User: A tyrosine stands out on one strand of my target, a eukaryotic germin-like protein, and a 63-residue minibinder lies against it.

Target: MAMIQLGPCAMLPPHYHPRGSNYVVAIKGNTTTYMIQENGAPLVTELLTPGKMTIFPRASLHAMQNTGCGESQLVSALSSTDTGTHNFLNGLFQMPEVVVNAAFGSPEGGAMQWAGVVPAVGYGAMKGDAQCLARCESMNRDGKQ

Starting binder: QKRVFEYKSKDDFVNKFEAALSGTAEESYIAINELLDGNGDEGKEDLIQAIKDLVKLVKKYLN

Computed backbone of the complex, before any changes:
Amino acid sequence: MAMIQLGPCAMLPPHYHPRGSNYVVAIKGNTTTYMIQENGAPLVTELLTPGKMTIFPRASLHAMQNTGCGESQLVSALSSTDTGTHNFLNGLFQMPEVVVNAAFGSPEGGAMQWAGVVPAVGYGAMKGDAQCLARCESMNRDGKQ
Amino acid sequence: QKRVFEYKSKDDFVNKFEAALSGTAEESYIAINELLDGNGDEGKEDLIQAIKDLVKLVKKYLN
């Protein structure tokens, strides 16, 4: 069981839970969720307003972002005492450099340069997308929210 | 496939899921999955416990 609190534009990055599903109810604010169940499945995008619920199935790649300029809050129940968490980018960049570069279709290199800017596991929520950040900064300067 | 589940109010959410939890484990599993349109975990006991936890959180935090 967990409480999720997201500041303006803050994002939980793409990740999955190997051993359990995540049952999520929005409490406050507006949070946009993204889920891909597997390769070949469509991207599912949902806006969660207070009282709405979504499910992130076990092993689904998913993310969420507070798409507003106030705080958002959600509650989460997991269907396992040991669900595990695999932040996608942290896992990807643990692979050998030659594997990562080849997987990006660029065996001469370049992809691994991004490994150093991925925040460590346990960092928490990311700042979110640049367009959201710019919009909320503009509203702060104008005194709007 | 339905990805968002919405109820009329906090009380509606709580009443529906508490009713679903009120039977035997097998009855609860079936009733919970009807509320979730079959999107619940296959593990009966794991699903039931997750929903118990979720109802507790909703009661505490949702206005």
């Amino acid at each position: 069981m967990a409480m999720i609190q997201l500041g303006p534009c803050a994002m939980l990055p793409p990740h999955y839970h190997p051993r359990g599903s995540n049952y999520v109810v929005a409490i406050k604010g507006n949070t946009t969720t993204y889920m891909i169940q597997e390769n070949g499945a469509p991207l599912v995008t949902e806006l969660l307003t207070p009282g709405k619920m979504t499910i992130f199935p076990r092993a689904s790649l998913h993310a969420m972002q507070n798409t507003g300029c106030g705080e958002s809050q959600l509650v989460s129940a997991l269907s396992s005492t040991d669900t595990g968490t695999h932040n996608f980018l942290n896992g990807l960049f643990q692979m050998p450099e030659v594997v990562v570069n080849a997987a990006f279709g660029s065996p001469e290199g370049g992809a691994m340069q991004w490994a150093g800017v991925v925040p460590a596991v346990g960092y928490g929520a990311m700042k979110g997308d640049a367009q959201c950040l710019a919009r909320c900064e503009s509203m702060n300067r104008d005194g709007k929210q | 496939q339905k990805r968002v589940f919405e109820y009329k109010s906090k009380d509606d959410f709580v009443n529906k899921f508490e009713a679903a939890l009120s039977g035997t484990a097998e009855e609860s599993y079936i009733a919970i999955n009807e509320l979730l349109d079959g999107n619940g975990d296959e593990g009966k006991e794991d699903l039931i416990q997750a929903i118990k936890d979720l109802v507790k959180l909703v009661k505490k935090y949702l206005n």

How does the binder sit?

Expert: Its first strand pairs with the target's strand at M53, while its third helix covers target Y23, V25 and V75. Every structure and binding effect here is predicted, not measured. Swaps are in the binder, and the residues they touch are the target's. Each mutant builds on, and is compared with, the reference, the best design so far.

User: F5 pairs backbones with target M53 and rests against M53 and I55. What does F5H do?

Expert: Predicted binding is reduced. Histidine keeps the backbone hydrogen bond but loses the packing, probably because its smaller, polar ring suits these greasy neighbors less well.

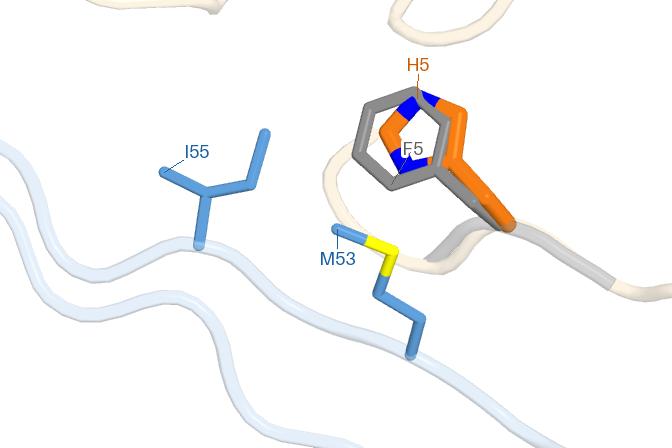
F5H near target M53 and I55, with the old side chain gray, the new one orange and target residues blue. Only one of the repeated predictions is pictured each time, with dashes for its possible hydrogen bonds; the discussion ignores those that don't recur across predictions.

User: Loop residue D41 hydrogen-bonds to target S21, Y23 and S79. How about D41Q?

Expert: The swap is computed to be unfavorable. Glutamine touches S21 and P57 but keeps only the backbone bond to Y23, while binder E42 takes over S21 and S79. A short carboxylate may fit these hydroxyls better.

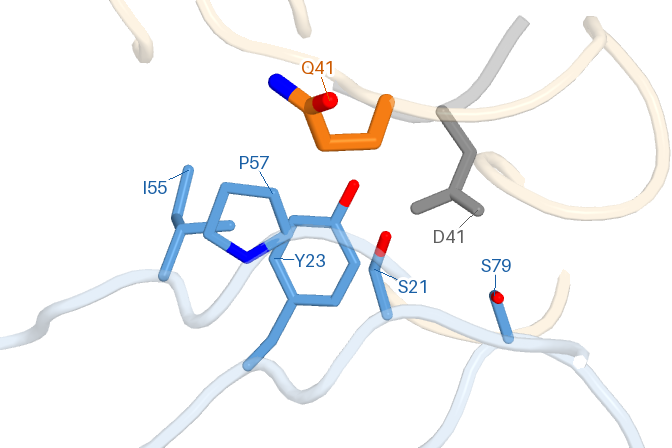
D41Q with target S21, Y23, P57 and S79.

User: And F5V+D53I? F5 lies against target M53 and I55, and helix residue D53 against M1.

Expert: Predicted binding is greatly reduced. V5 retains only backbone pairing, and I53 meets A77 instead of M1. Lost ring packing may contribute, but neither swap is tested alone.

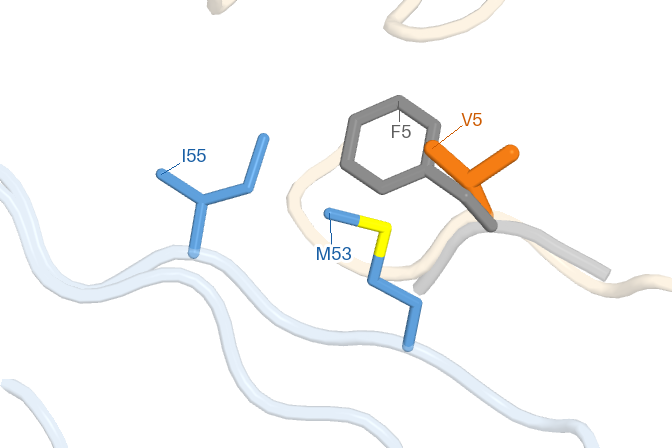
F5V with target M53 and I55.

User: Helix residue L54 touches target Y23, V25, M53 and A77; loop residue L62 touches I27, P50 and G51. What about L54M+L62F?

Expert: This pair is computed to be unfavorable. F62 keeps the same partners, while M54 leaves M53 and reaches V24, V75 and S76. Binder V58 loses target V25, so the bulkier pair may disturb the helix's seating.

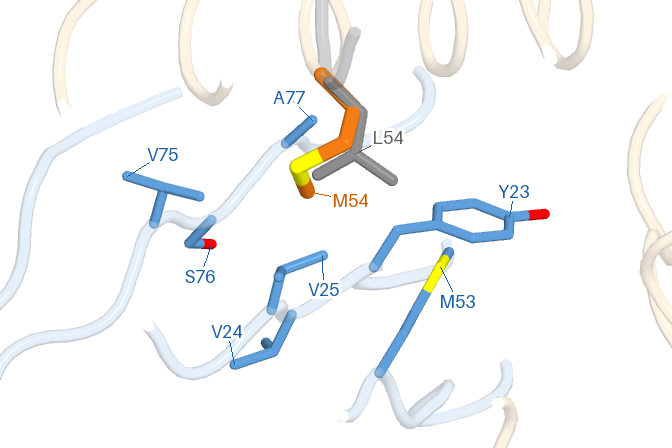
L54M with target Y23, V25, M53, V75 and A77.

User: V4, in the opening loop, rests on target E46 and K52, and D41 bonds to the hydroxyl cluster. V4Y+D41Y?

Expert: Predicted binding is reduced. Y4 only grazes the target, and Y41 trades its hydrogen bonds for contact with P57, with binder E42 stepping in again. Either ring could be too bulky for its spot.

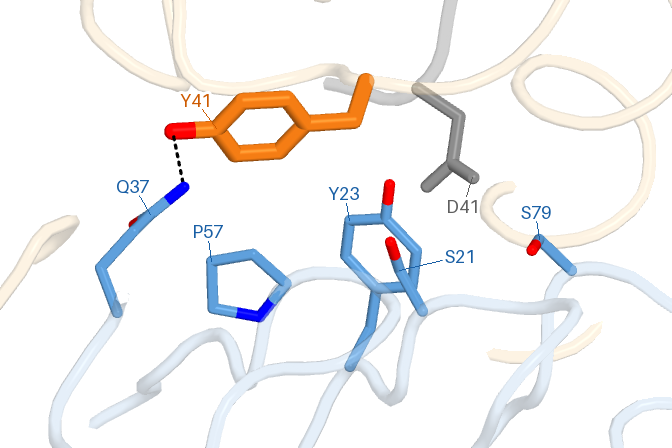
D41Y with target S21, Y23, P57 and S79.

User: What about F5H+L62W, replacing the ring over target M53 and I55 and the leucine beside I27, P50 and G51?

Expert: Predicted binding is improved, and this mutant becomes the reference. W62 lies against I27 and G51. Binder Y7 gains a backbone bond to G51 and contact with M53, and binder R3 forms a salt bridge with E46. Since F5H alone is unfavorable, tryptophan probably supplies the gain, perhaps by covering this edge more broadly.

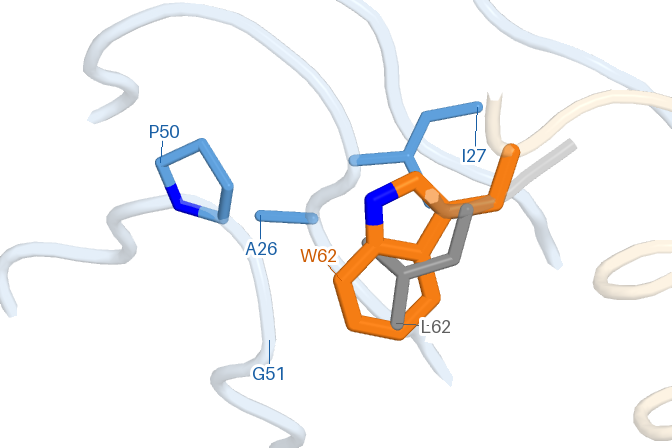
L62W with target I27, P50 and G51.

User: L36, on the second helix, touches target M53 and I55; D41 now bonds to S21, S79 and Y23. L36E+D41N?

Expert: Predicted binding is essentially unchanged, so the reference stays. E36 merely brushes Y23, and N41 has no lasting contact. The contacts don't explain why these losses are tolerated.

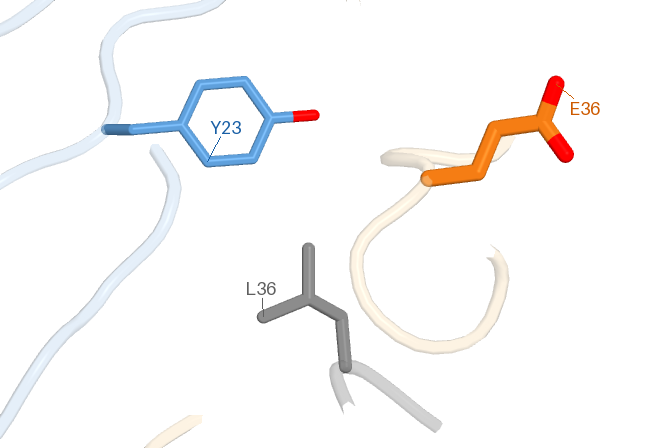
L36E near target Y23, with the old binder laid onto the new pose.

User: Strand residue Y7 bonds to target G51 and touches M53; helix residue Y61 covers M3 and V75. Y7A+Y61H?

Expert: The pair is computed to be roughly neutral and is not kept. A7 preserves the backbone bond, and H61 keeps both partners, suggesting neither tyrosine is essential.

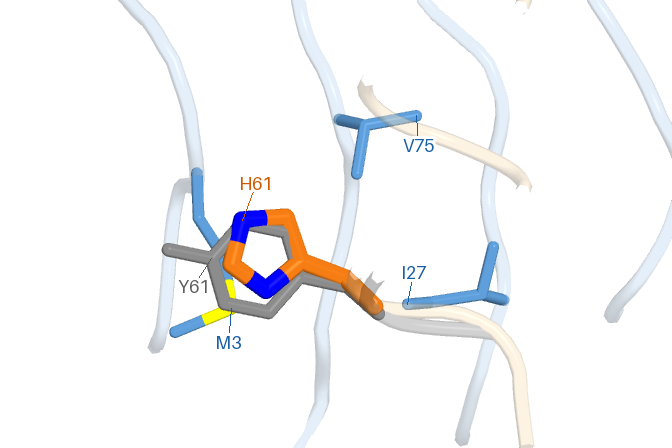
Y61H with target M3, I27 and V75.

User: How does Y7L+N39K fare? Y7 sits by target G51 and M53, and loop residue N39 skims I55.

Expert: It is computed to be strongly unfavorable. L7 keeps the backbone bond and leans on G51 rather than M53, K39 still skims I55, and binder R3 loses its bond to I55. These modest shifts hardly explain the drop, and either swap could be responsible.

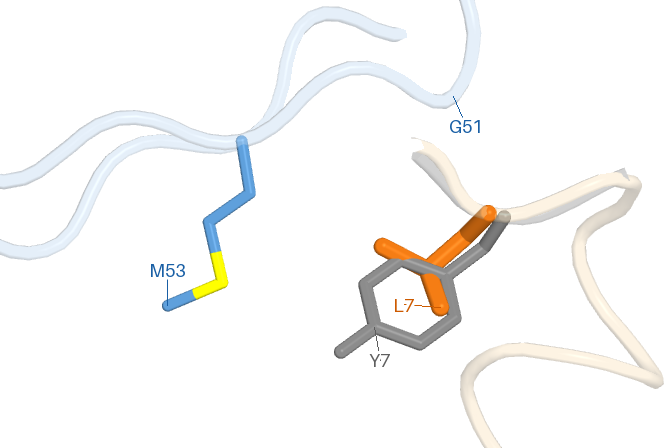
Y7L with target G51 and M53.

User: And D41N+Y61I, changing the aspartate at target S21, Y23 and S79 and the ring over M3 and V75?

Expert: Here predicted binding is reduced. N41 scarcely reaches Y23, and I61 exchanges V75 for I27. D41N is tolerated alongside L36E, so suspicion leans toward losing the ring at 61.

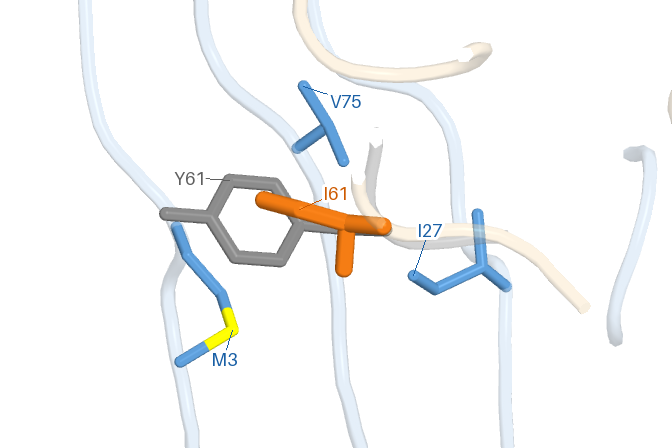
Y61I with target M3, I27 and V75.

User: What about Y7E alone, at that contact with target G51 and M53?

Expert: Predicted binding is sharply reduced, and no reliable bound arrangement emerges. Because alanine is tolerated alongside Y61H, the likelier problem is placing a charge near nonpolar M53, rather than removing the ring.

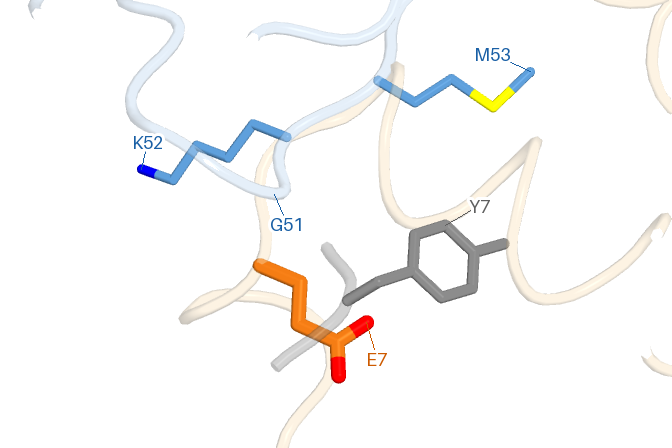
Y7E near target G51, K52 and M53, with the mutant laid onto the earlier pose.

User: Binder S9, in a loop, and A25, on the second helix, make no stable target contact. S9N+A25E?

Expert: The pair is computed to be favorable and joins the reference. Neither new residue engages the target, so contacts offer no explanation; an effect on the binder's own fold is possible.

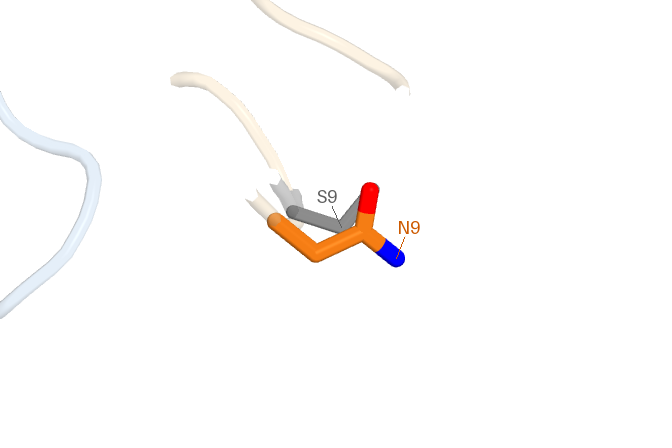
S9N, with no target residue close enough to draw.

User: L54 now touches target Y23, V25, M53, V75 and A77. What does L54I do?

Expert: Predicted binding is improved, making this the reference. I54 sits against V25, V75, S76 and A77. Binder I51 gains Y23, F13 regains M53 and W62 reaches P50, although Y7 leaves M53. Isoleucine's branching near the backbone may let its neighbors settle more snugly.

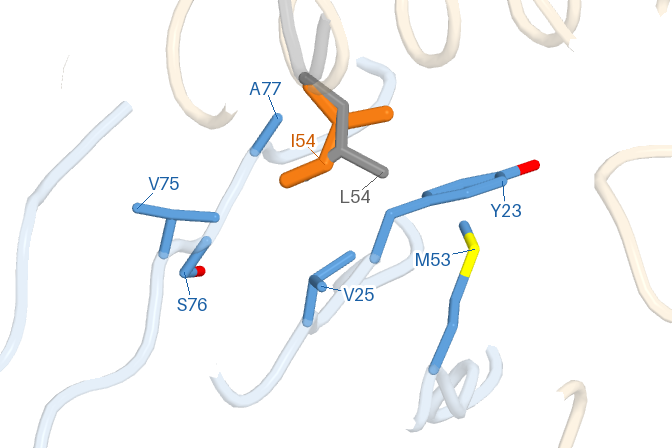
L54I with target Y23, V25, M53, V75, S76 and A77.

User: N39 only skims target I55. What happens with N39Y?

Expert: It is computed to be unfavorable. Tyrosine does settle on I55, and binder E42 forms a salt bridge with target R58, but D41 loses hydrogen bonds to S21 and Y23. The ring may displace the loop.

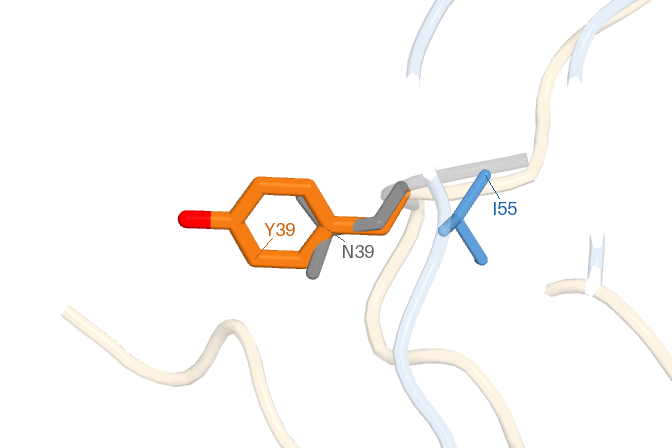
N39Y with target I55.

User: F17, on the first helix, touches target M53, and Y61 covers M3 and V75. F17L+Y61F?

Expert: Together they reduce predicted binding. F61 keeps both partners, whereas L17 and binder L36 lose M53. Thinner coverage of that methionine is a plausible cause, though a role for Y61F remains possible.

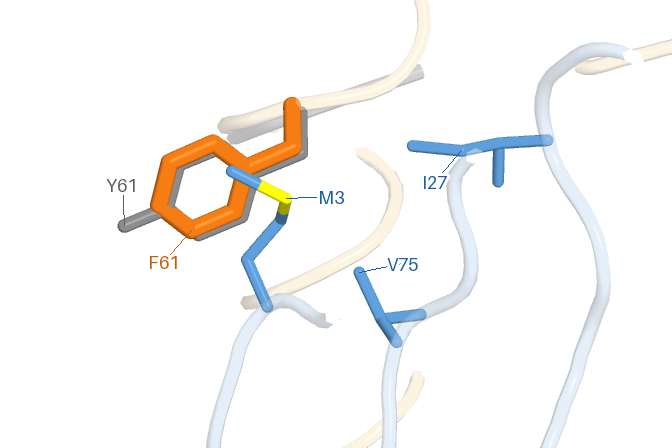
Y61F with target M3, I27 and V75.

User: Its helix neighbor F13 rests on target V25 and M53. With F17 also on M53, what about F13I+F17Y?

Expert: This mutant is computed to be unfavorable. Y17 still meets M53, but I13 reaches only V25, and binder R3 loses its salt bridge. Either the shorter side chain or the added hydroxyl could be at fault.

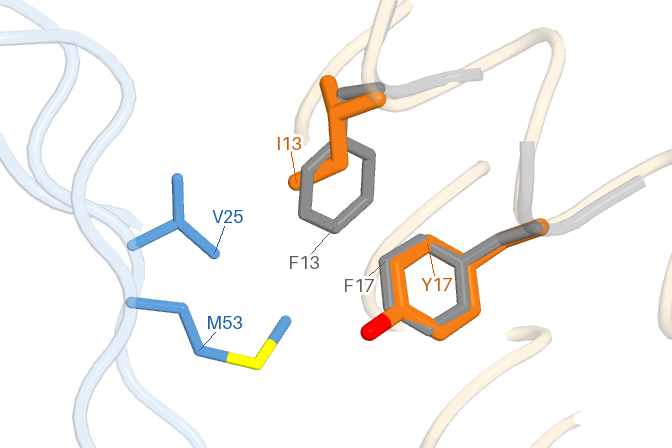
F13I+F17Y with target V25 and M53.

User: And F17M, at the same contact with target M53?

Expert: Predicted binding is about unchanged, and the reference stands. Methionine only brushes M53, suggesting that close contact from this position is dispensable.

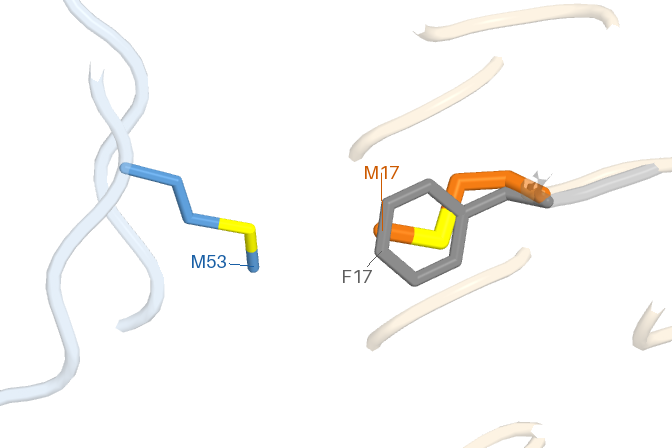
F17M with target M53.

User: Which design is best overall?

Expert: The one carrying F5H+S9N+A25E+L54I+L62W. Its predicted binding is greatly improved over the start, and its interface is modelled confidently.

Final binder: QKRVHEYKNKDDFVNKFEAALSGTEEESYIAINELLDGNGDEGKEDLIQAIKDIVKLVKKYWN

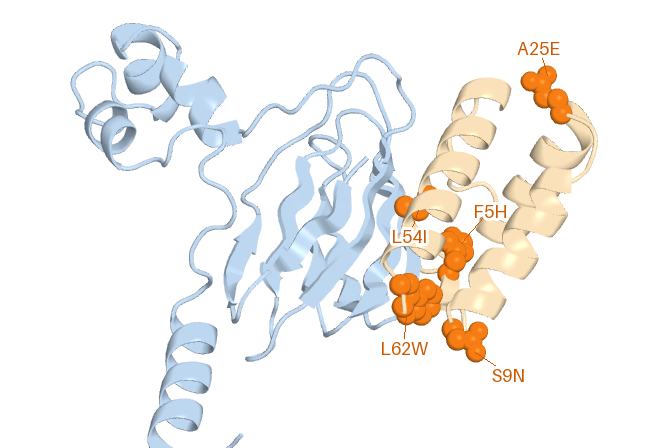
The final complex, with the target pale blue, the binder pale orange and changed side chains as orange spheres.

User: What does this target want from a binder?

Expert: The predictions favor a strand whose positions 5 and 7 pair backbones with target M53 and G51, beside a nonpolar face. That face uses F13 and L36 around target M53, isoleucine at 54 over V25, V75 and A77, probably a ring at 61 over M3, and tryptophan at 62 against I27. H5 is carried along, but is unfavorable alone.

Polar contacts line the rim, with binder R3 at target E46 and D41 at S21, Y23 and S79. Aspartate is the safest choice at 41, although one mutant tolerates losing both it and L36. The predictions argue against glutamate at 7, glutamine at 41 and tyrosine at 39, where added contacts come with reduced predicted binding.